Engineer: The target is a bacterial CBS domain-containing protein: MNHLFHTDEEDEERQWLEGMENQDEPEIKEAVRIQDPISKMMMTKPLTIELGTSLRHVLDQMQDHSQNCALVVDNGILTGILTERDILLKITGKGYDFDVSVVDEFMSPNPETLTPEDSLAYALNKMHIGGFRNVPIVDDEHCPVGSIGITDIISIIADYFSTEIINLPPLDKAIDTQRPEGG

The starting minibinder is: SAFERAKRLYERLERRYRENGGDPREFLYAALEAMKESIEYALEIGDPEEADKIYDYFIDKMLEFLEELRRQ

Predicted starting complex, target first:
């Protein structure tokens, strides 16, 4: 890649930065602290997909519902996850027939999960150390009740910056040394 | 590259924050938006592997920033 900066490119970046400064301030909602359980934050209803669903249907559903992941279930029980990262890296441009290929072939099976009672701090640490961008939230029967992304947690910390920084665990230490691959 | 463009953008945001005595909240929100824009740019030019690298870069940098503030 050419490493020389173009004047036009630098001007574009400057204009973008100026536009960011003019955006509305983030809205501070109810008092949510990083030690609070996940259930205290507003959880997005997860997109669930049955095993054996065609890639075409899964991709259409993710687009139609503006979801960055799909939770794959077998009779309501969580079995896997398919993320936008999986789509971009494993599927796009590879020549698969979306009407024949099924979600099972590309999903991350048996993903790490959280419960609604887990703290936001625990979730952040688990996702950071495990390299997960999104984690399903399941009930006692292993049925999906939500999902949470690392950017969601960073946004929450930003809303309550002063209080949450003191309680953030050290980021250079793994608590859980065993983890599945995937998103 | 899309990655080098994204890296320059983050560095400019961080420099402005440090030089102006900025609000850490505003910085983190700007960094999240910069990440989104940078990923969209990488995908528009057809480079999903660069988009993946951009995501990881921004997340790591934002967590480093939060850790730095925690230690103050």
């Amino acid at each position: 890649m050419n490493h020389l900066f173009h004047t036009d490119e630098e001007d574009e970046e400057r204009q973008w930065l100026e536009g960011m400064e003019n955006q509305d301030e983030p809205e501070i909602k109810e008092a949510v602290r990083i030690q609070d359980p996940i259930s205290k934050m507003m959880m997005t209803k997860p997109l669930t997909i049955e095993l054996g669903t065609s890639l075409r249907h899964v991709l259409d559903q993710m687009q139609d519902h503006s979801q960055n992941c799909a939770l794959v279930v077998d009779n309501g029980i969580l079995t896997g996850i398919l993320t936008e990262r999986d789509i971009l890296l494993k599927i796009t441009g590879k020549g698969y027939d979306f009407d024949v290929s099924v979600v099972d072939e590309f999903m991350s099976p048996n993903p790490e999960t959280l419960t609604p009672e887990d703290s936001l701090a625990y979730a952040l640490n688990k996702m950071h150390i495990g390299g997960f961008r999104n984690v399903p939230i399941v009930d006692d029967e292993h049925c999906p009740v939500g999902s949470i992304g690392i950017t969601d947690i960073i946004s929450i910390i930003a809303d309550y910056f002063s209080t949450e920084i003191i309680n953030l665990p050290p980021l250079d230490k793994a608590i859980d040394t065993q983890r599945p691959e995937g998103g | 590259s899309a990655f080098e463009r994204a890296k320059r953008l983050y560095e400019r945001l961080e420099r402005r924050y440090r030089e102006n005595g900025g609000d850490p909240r505003e910085f983190l929100y700007a960094a999240l938006e910069a990440m989104k824009e940078s990923i969209e740019y990488a995908l528009e030019i057809g480079d999903p592997e660069e988009a993946d690298k951009i995501y990881d870069y921004f997340i790591d940098k934002m967590l480093e920033f939060l850790e730095e503030l925690r230690r103050q």

Analyst: All the structures and changes in binding here are computer predictions, not measurements.

Engineer: What does R8V+E26K do? Binder Arg8, in helix 1, forms a salt bridge with target Glu9, while Glu26 in helix 2 has no lasting contact.

Analyst: Predicted affinity is about unchanged, so the parent stays. Val8 loses the bridge and Lys26 only grazes target Glu21, suggesting that the bridge matters little.

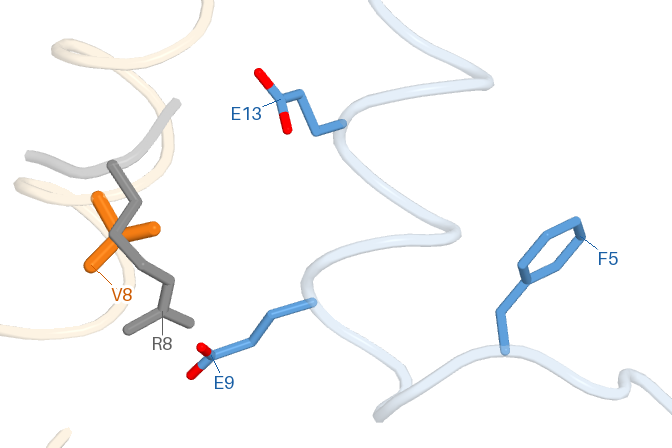
R8V near target Phe5, Glu9 and Glu13, with the old side chain gray, the new one orange and target residues blue. Dashes in these pictures mark polar contacts in a single prediction; the text goes by what most predictions agree on, which may be fewer bonds.

Engineer: And R12K+R16T+L63Y? In helix 1, Arg12 brushes target Glu10 and Glu13, and Arg16 rests on target Leu17 near the like-charged Arg14. Leu63 in helix 3 meets target His128, Ile154 and Leu171.

Analyst: This variant ranks lower. In a different pose, Thr16 loses contact and Lys12 skims target Glu181. Tyr63 lies against target Leu124, Asn125 and His128, hydrogen bonding to Asn125. No single replacement can be blamed.

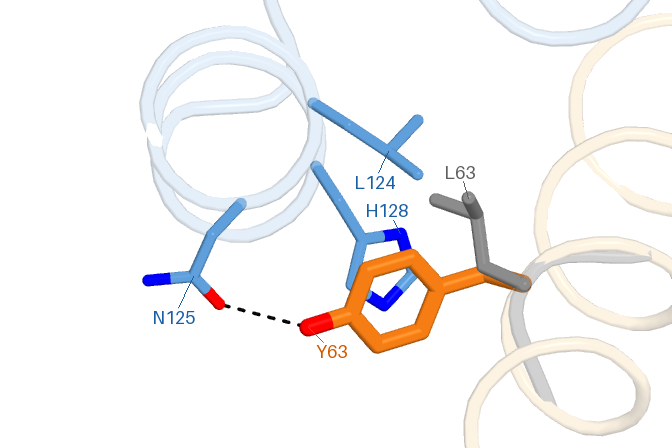
L63Y by target Leu124, Asn125 and His128, with the old binder superimposed on the new pose.

Engineer: What about R12K+L32Y? Binder Arg12 is peripheral, and Leu32 in helix 2 sits against target Thr151 and Ile154.

Analyst: Predicted affinity falls sharply, and the binder has no reliable placement. Tyrosine may be too bulky for the leucine's spot, though its effect is not isolated.

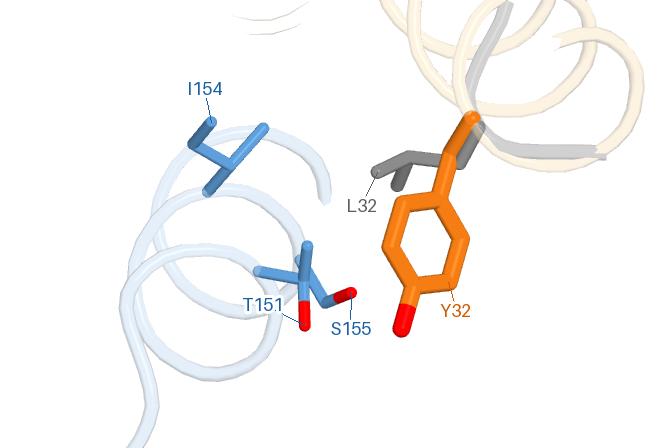
L32Y near target Thr151, Ile154 and Ser155, superimposed on the parent's pose.

Engineer: How does A30S+Y55F fare? Ala30 in helix 2 grazes target Trp16 and Met20, and Tyr55 in helix 3 leans on target Arg133.

Analyst: It comes out far behind in the prediction, with an uncertain pose. Losing the tyrosine hydroxyl or adding one at position 30 could matter, but the contacts don't settle it.

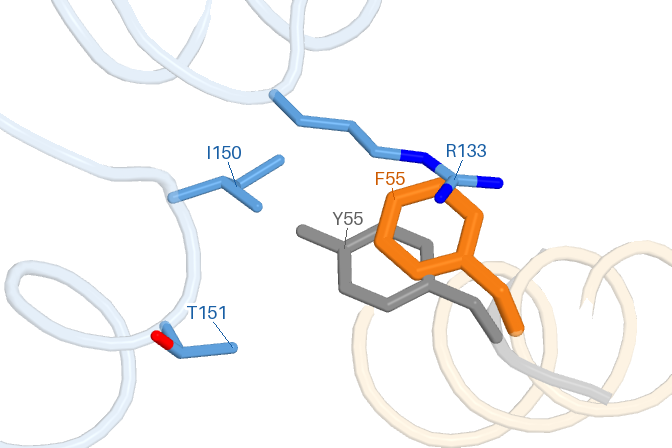
Y55F near target Arg133, Ile150 and Thr151, overlaid on the parent's pose.

Engineer: Take L9T+L32F. Leu9 in helix 1 has no steady partner on the target, whereas Leu32 meets target Thr151 and Ile154.

Analyst: The predicted effect is negative, and the placement is unreliable. An aromatic ring may again crowd position 32, while threonine could destabilize helix 1.

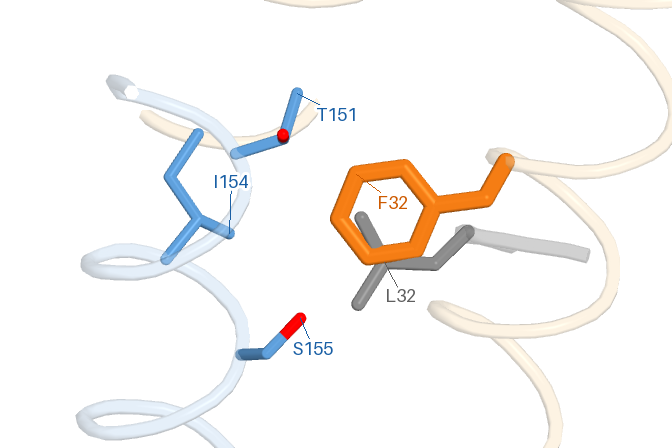
L32F beside target Thr151, Ile154 and Ser155.

Engineer: What happens with E4W+E33L+E49L? Glu4 in helix 1 has no stable contact, Glu33 in helix 2 rests on target Trp16 and Met20, and Glu49 in helix 3 brushes target Leu89.

Analyst: The modelled interaction gets much weaker, with no dependable pose. Replacing three charges with hydrophobic groups changes the binder's surface considerably, but the cause is unclear.

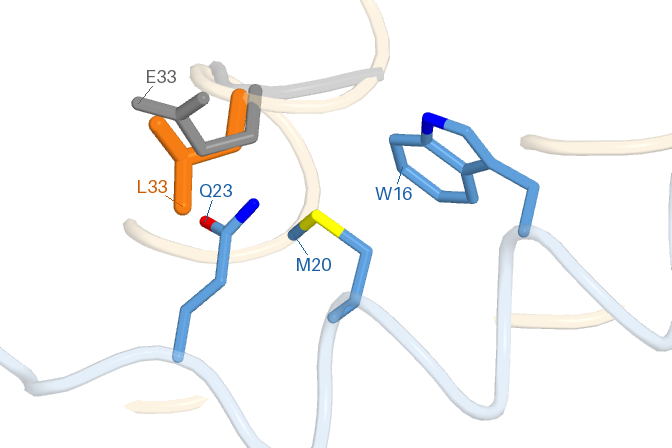
E33L beside target Trp16, Met20 and Gln23.

Engineer: And R25V+L43Q+P48Y? In helix 2, Arg25 contacts target Ala158. Leu43 in that helix and Pro48 in helix 3 both touch target Leu88.

Analyst: It ranks lower. Val25 meets target Ala158 and Phe161, and Tyr48 keeps Leu88, but Gln43 only skims target Glu84. Helix 3 also loses contacts with target Ile165, Leu168 and Leu171, so reduced hydrophobic packing may contribute.

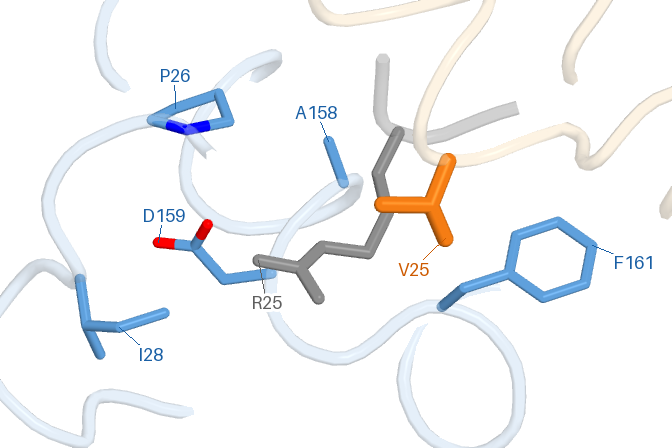
R25V near target Ala158, Asp159 and Phe161.

Engineer: What of L9I+L32D+D56Q? Binder Leu9 lacks a steady contact, Leu32 covers target Thr151 and Ile154, and Asp56 in helix 3 pairs with target Arg133.

Analyst: Predicted affinity drops steeply, and no clear pose emerges. Aspartate would put a charge against a hydrophobic side chain, and glutamine cannot keep the salt bridge. Either could be costly.

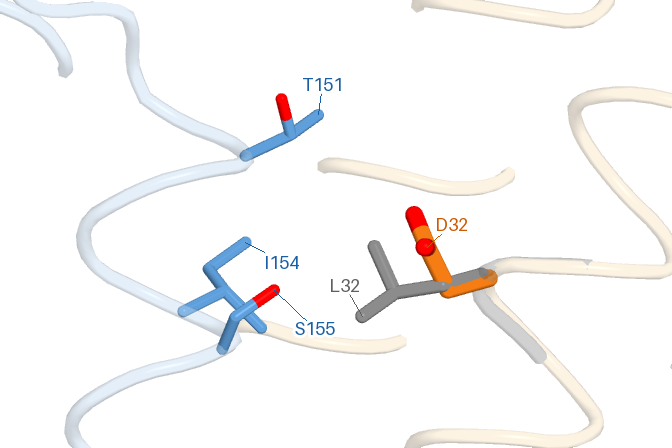
L32D near target Thr151, Ile154 and Ser155, superimposed on the parent's pose.

Engineer: Consider M62W+E64M+L69E, all in helix 3. Met62 touches target Ile154, Glu64 has no regular partner, and Leu69 touches target Phe161.

Analyst: The variant comes out behind in the prediction, its placement uncertain. Tryptophan may overfill the space by target Ile154, and glutamate is probably a poor neighbor for Phe161.

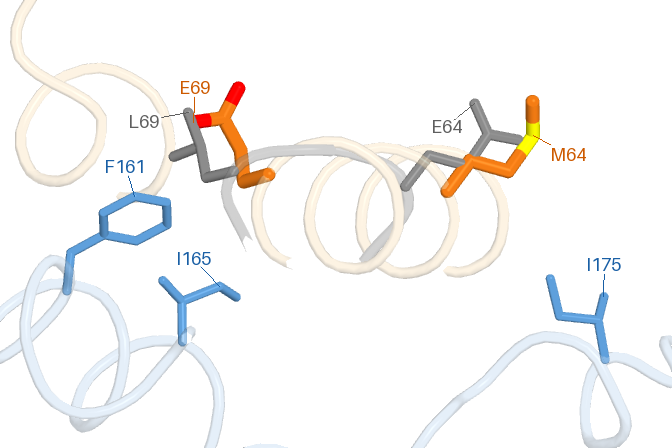
L69E+E64M with target Phe161, Ile165 and Ile175.

Engineer: How about R8L+M35I+E67P? Binder Arg8 pairs with target Glu9, Met35 in helix 2 grazes target Thr151, and Glu67 in helix 3 skims target Pro169, Pro170 and Leu171.

Analyst: It ranks far lower, without a trustworthy pose. Since losing Arg8 was tolerated earlier, proline is a likelier suspect, as it interrupts a helix's backbone hydrogen bonds.

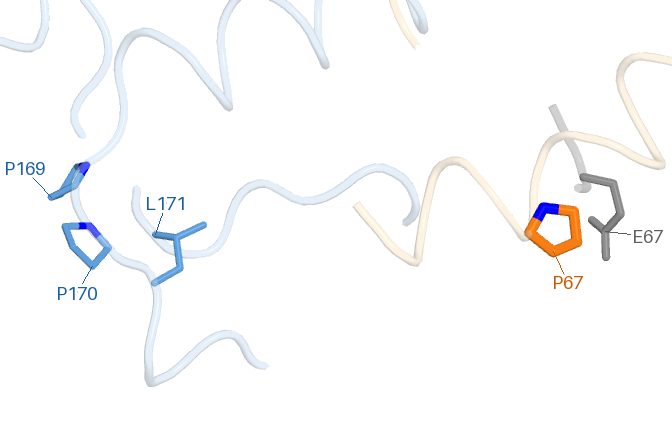
E67P beside target Pro169, Pro170 and Leu171.

Engineer: What does R16E+D23N+R25H do? Binder Arg16 lies by target Leu17 and Arg14, Asp23 in a loop has no lasting contact, and Arg25 touches target Ala158.

Analyst: The modelled interaction gets stronger, and this becomes the parent. The pose shifts, with His25 hydrogen bonding to the backbone of target Ala158 and resting on Ser162. Glu16 and Asn23 have no steady partners. The new bond may help, as may relief from repulsion by target Arg14, although the earlier variant with Thr16 also removed that charge and ranked lower.

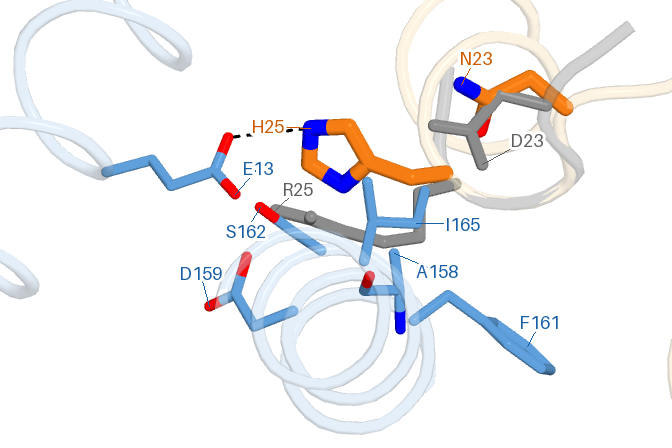
R25H+D23N near target Ala158, Asp159, Phe161 and Ser162, with the old binder overlaid on the new pose.

Engineer: And E50Q+L66I+R70L, in helix 3? Leu66 touches target Ile157, while Glu50 and Arg70 have no stable contact in this parent.

Analyst: Predicted affinity rises, so all three carry forward. Ile66 keeps target Ile157, and Gln50 and Leu70 gain no steady partner. As the pose shifts, binder Asp52 settles against target Arg85 and binder Arg71 against target Ile175. The benefit may come from this overall reseating.

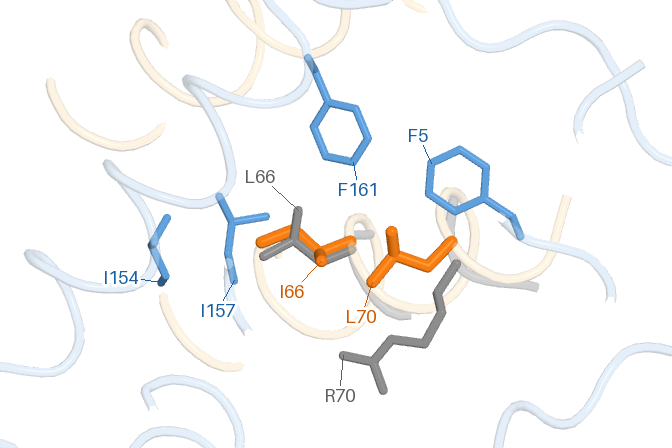
L66I+R70L near target Ile154, Ile157 and Phe161, with the old binder superimposed on the new pose.

Engineer: What about Y55K+Q72F? Binder Tyr55 leans on target Arg133, and Gln72, at the chain's end, has no regular contact.

Analyst: The predicted effect is strongly negative. The pose moves, and Phe72 finds no steady partner. Lys55 forms a salt bridge with target Glu84 but sits against the positive Arg133. Repulsion and the loss of tyrosine may outweigh the new bridge.

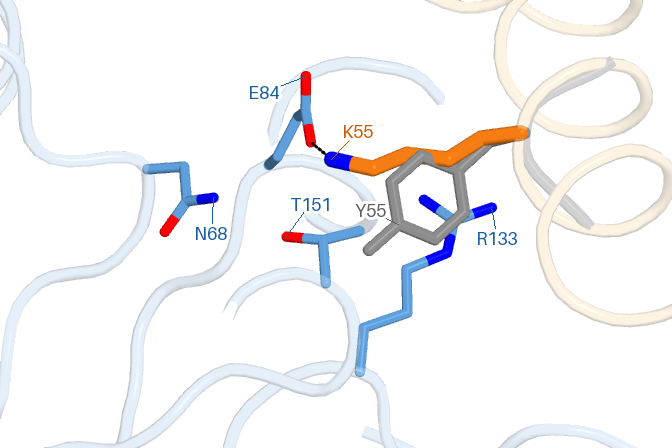
Y55K near target Glu84, Arg133 and Thr151, with the old binder overlaid on the new pose.

Engineer: How does D56Y+D60S+I66Y do? Along helix 3, Asp56 pairs with target Arg133, Asp60 brushes target His128, and Ile66 meets target Ile157.

Analyst: It falls far behind in the prediction, with no reliable placement. As with Gln56, the salt bridge cannot form, and Tyr66 may also be too large.

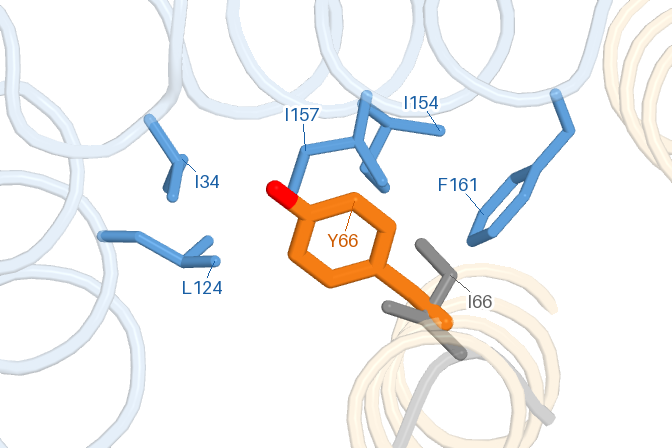
I66Y near target Ile154, Ile157 and Phe161, superimposed on the parent's pose.

Engineer: And L63Y+L69A? Binder Leu63 now touches target Leu124, His128 and Ile154, and Leu69 touches target Phe161.

Analyst: This ranks higher and becomes the parent. In a shifted pose, Tyr63 keeps target Leu124 and His128 and hydrogen bonds to Asn125, while Ala69 still reaches Phe161. Tyrosine seems suited to this partly polar patch, but it made the same bond in a variant that ranked lower, so any benefit probably depends on the accompanying replacements.

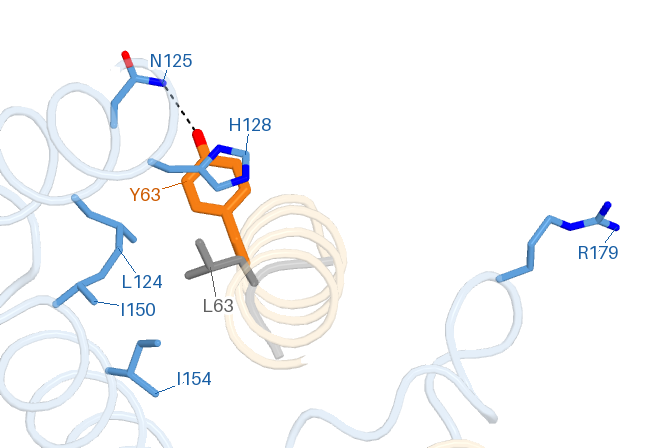
L63Y beside target Leu124, Asn125 and His128.

Engineer: Which design is best overall?

Analyst: The one carrying R16E+D23N+R25H+E50Q+L63Y+L66I+L69A+R70L ranks far higher than the start, with a confidently predicted interface. Its sequence is: SAFERAKRLYERLEREYRENGGNPHEFLYAALEAMKESIEYALEIGDPEQADKIYDYFIDKMYEFIEEALRQ

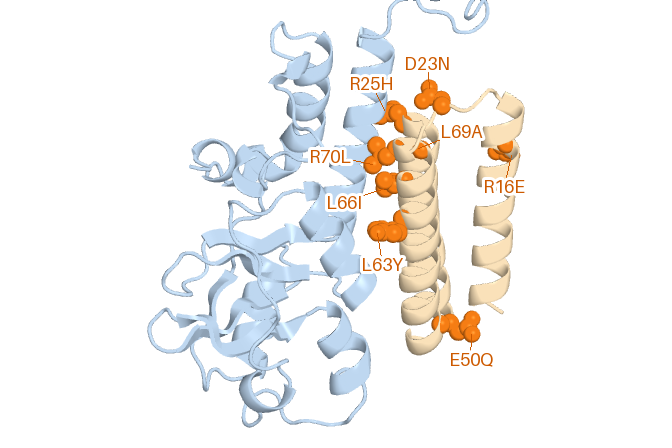
The whole final complex, with the target pale blue, the binder pale orange and the changed side chains as orange spheres.

Engineer: What does this target want from a binder?

Analyst: The predictions favor a hydrophobic face on helices 2 and 3. Binder Leu28, Leu32, Ile59, Met62, Ile66, Ala69 and Leu70 cover the target helix running from Ile150 to Phe161, and Pro48 meets target Leu88.

Charge complementarity is favored too: binder Asp52 pairs with target Arg85 and Arg133, while Asp56 pairs with Arg133 and Tyr55 rests against it. Hydrogen bonds run from binder His25 to target Ala158, Tyr29 to Ser155 and Asp159, Asp60 to His128, and Tyr63 to Asn125.

Although no replacement appears alone, the predictions argue against aromatic rings at binder positions 32, 62 and 66, acids at 32 and 69, replacing Tyr55 or Asp56, and proline in the body of helix 3.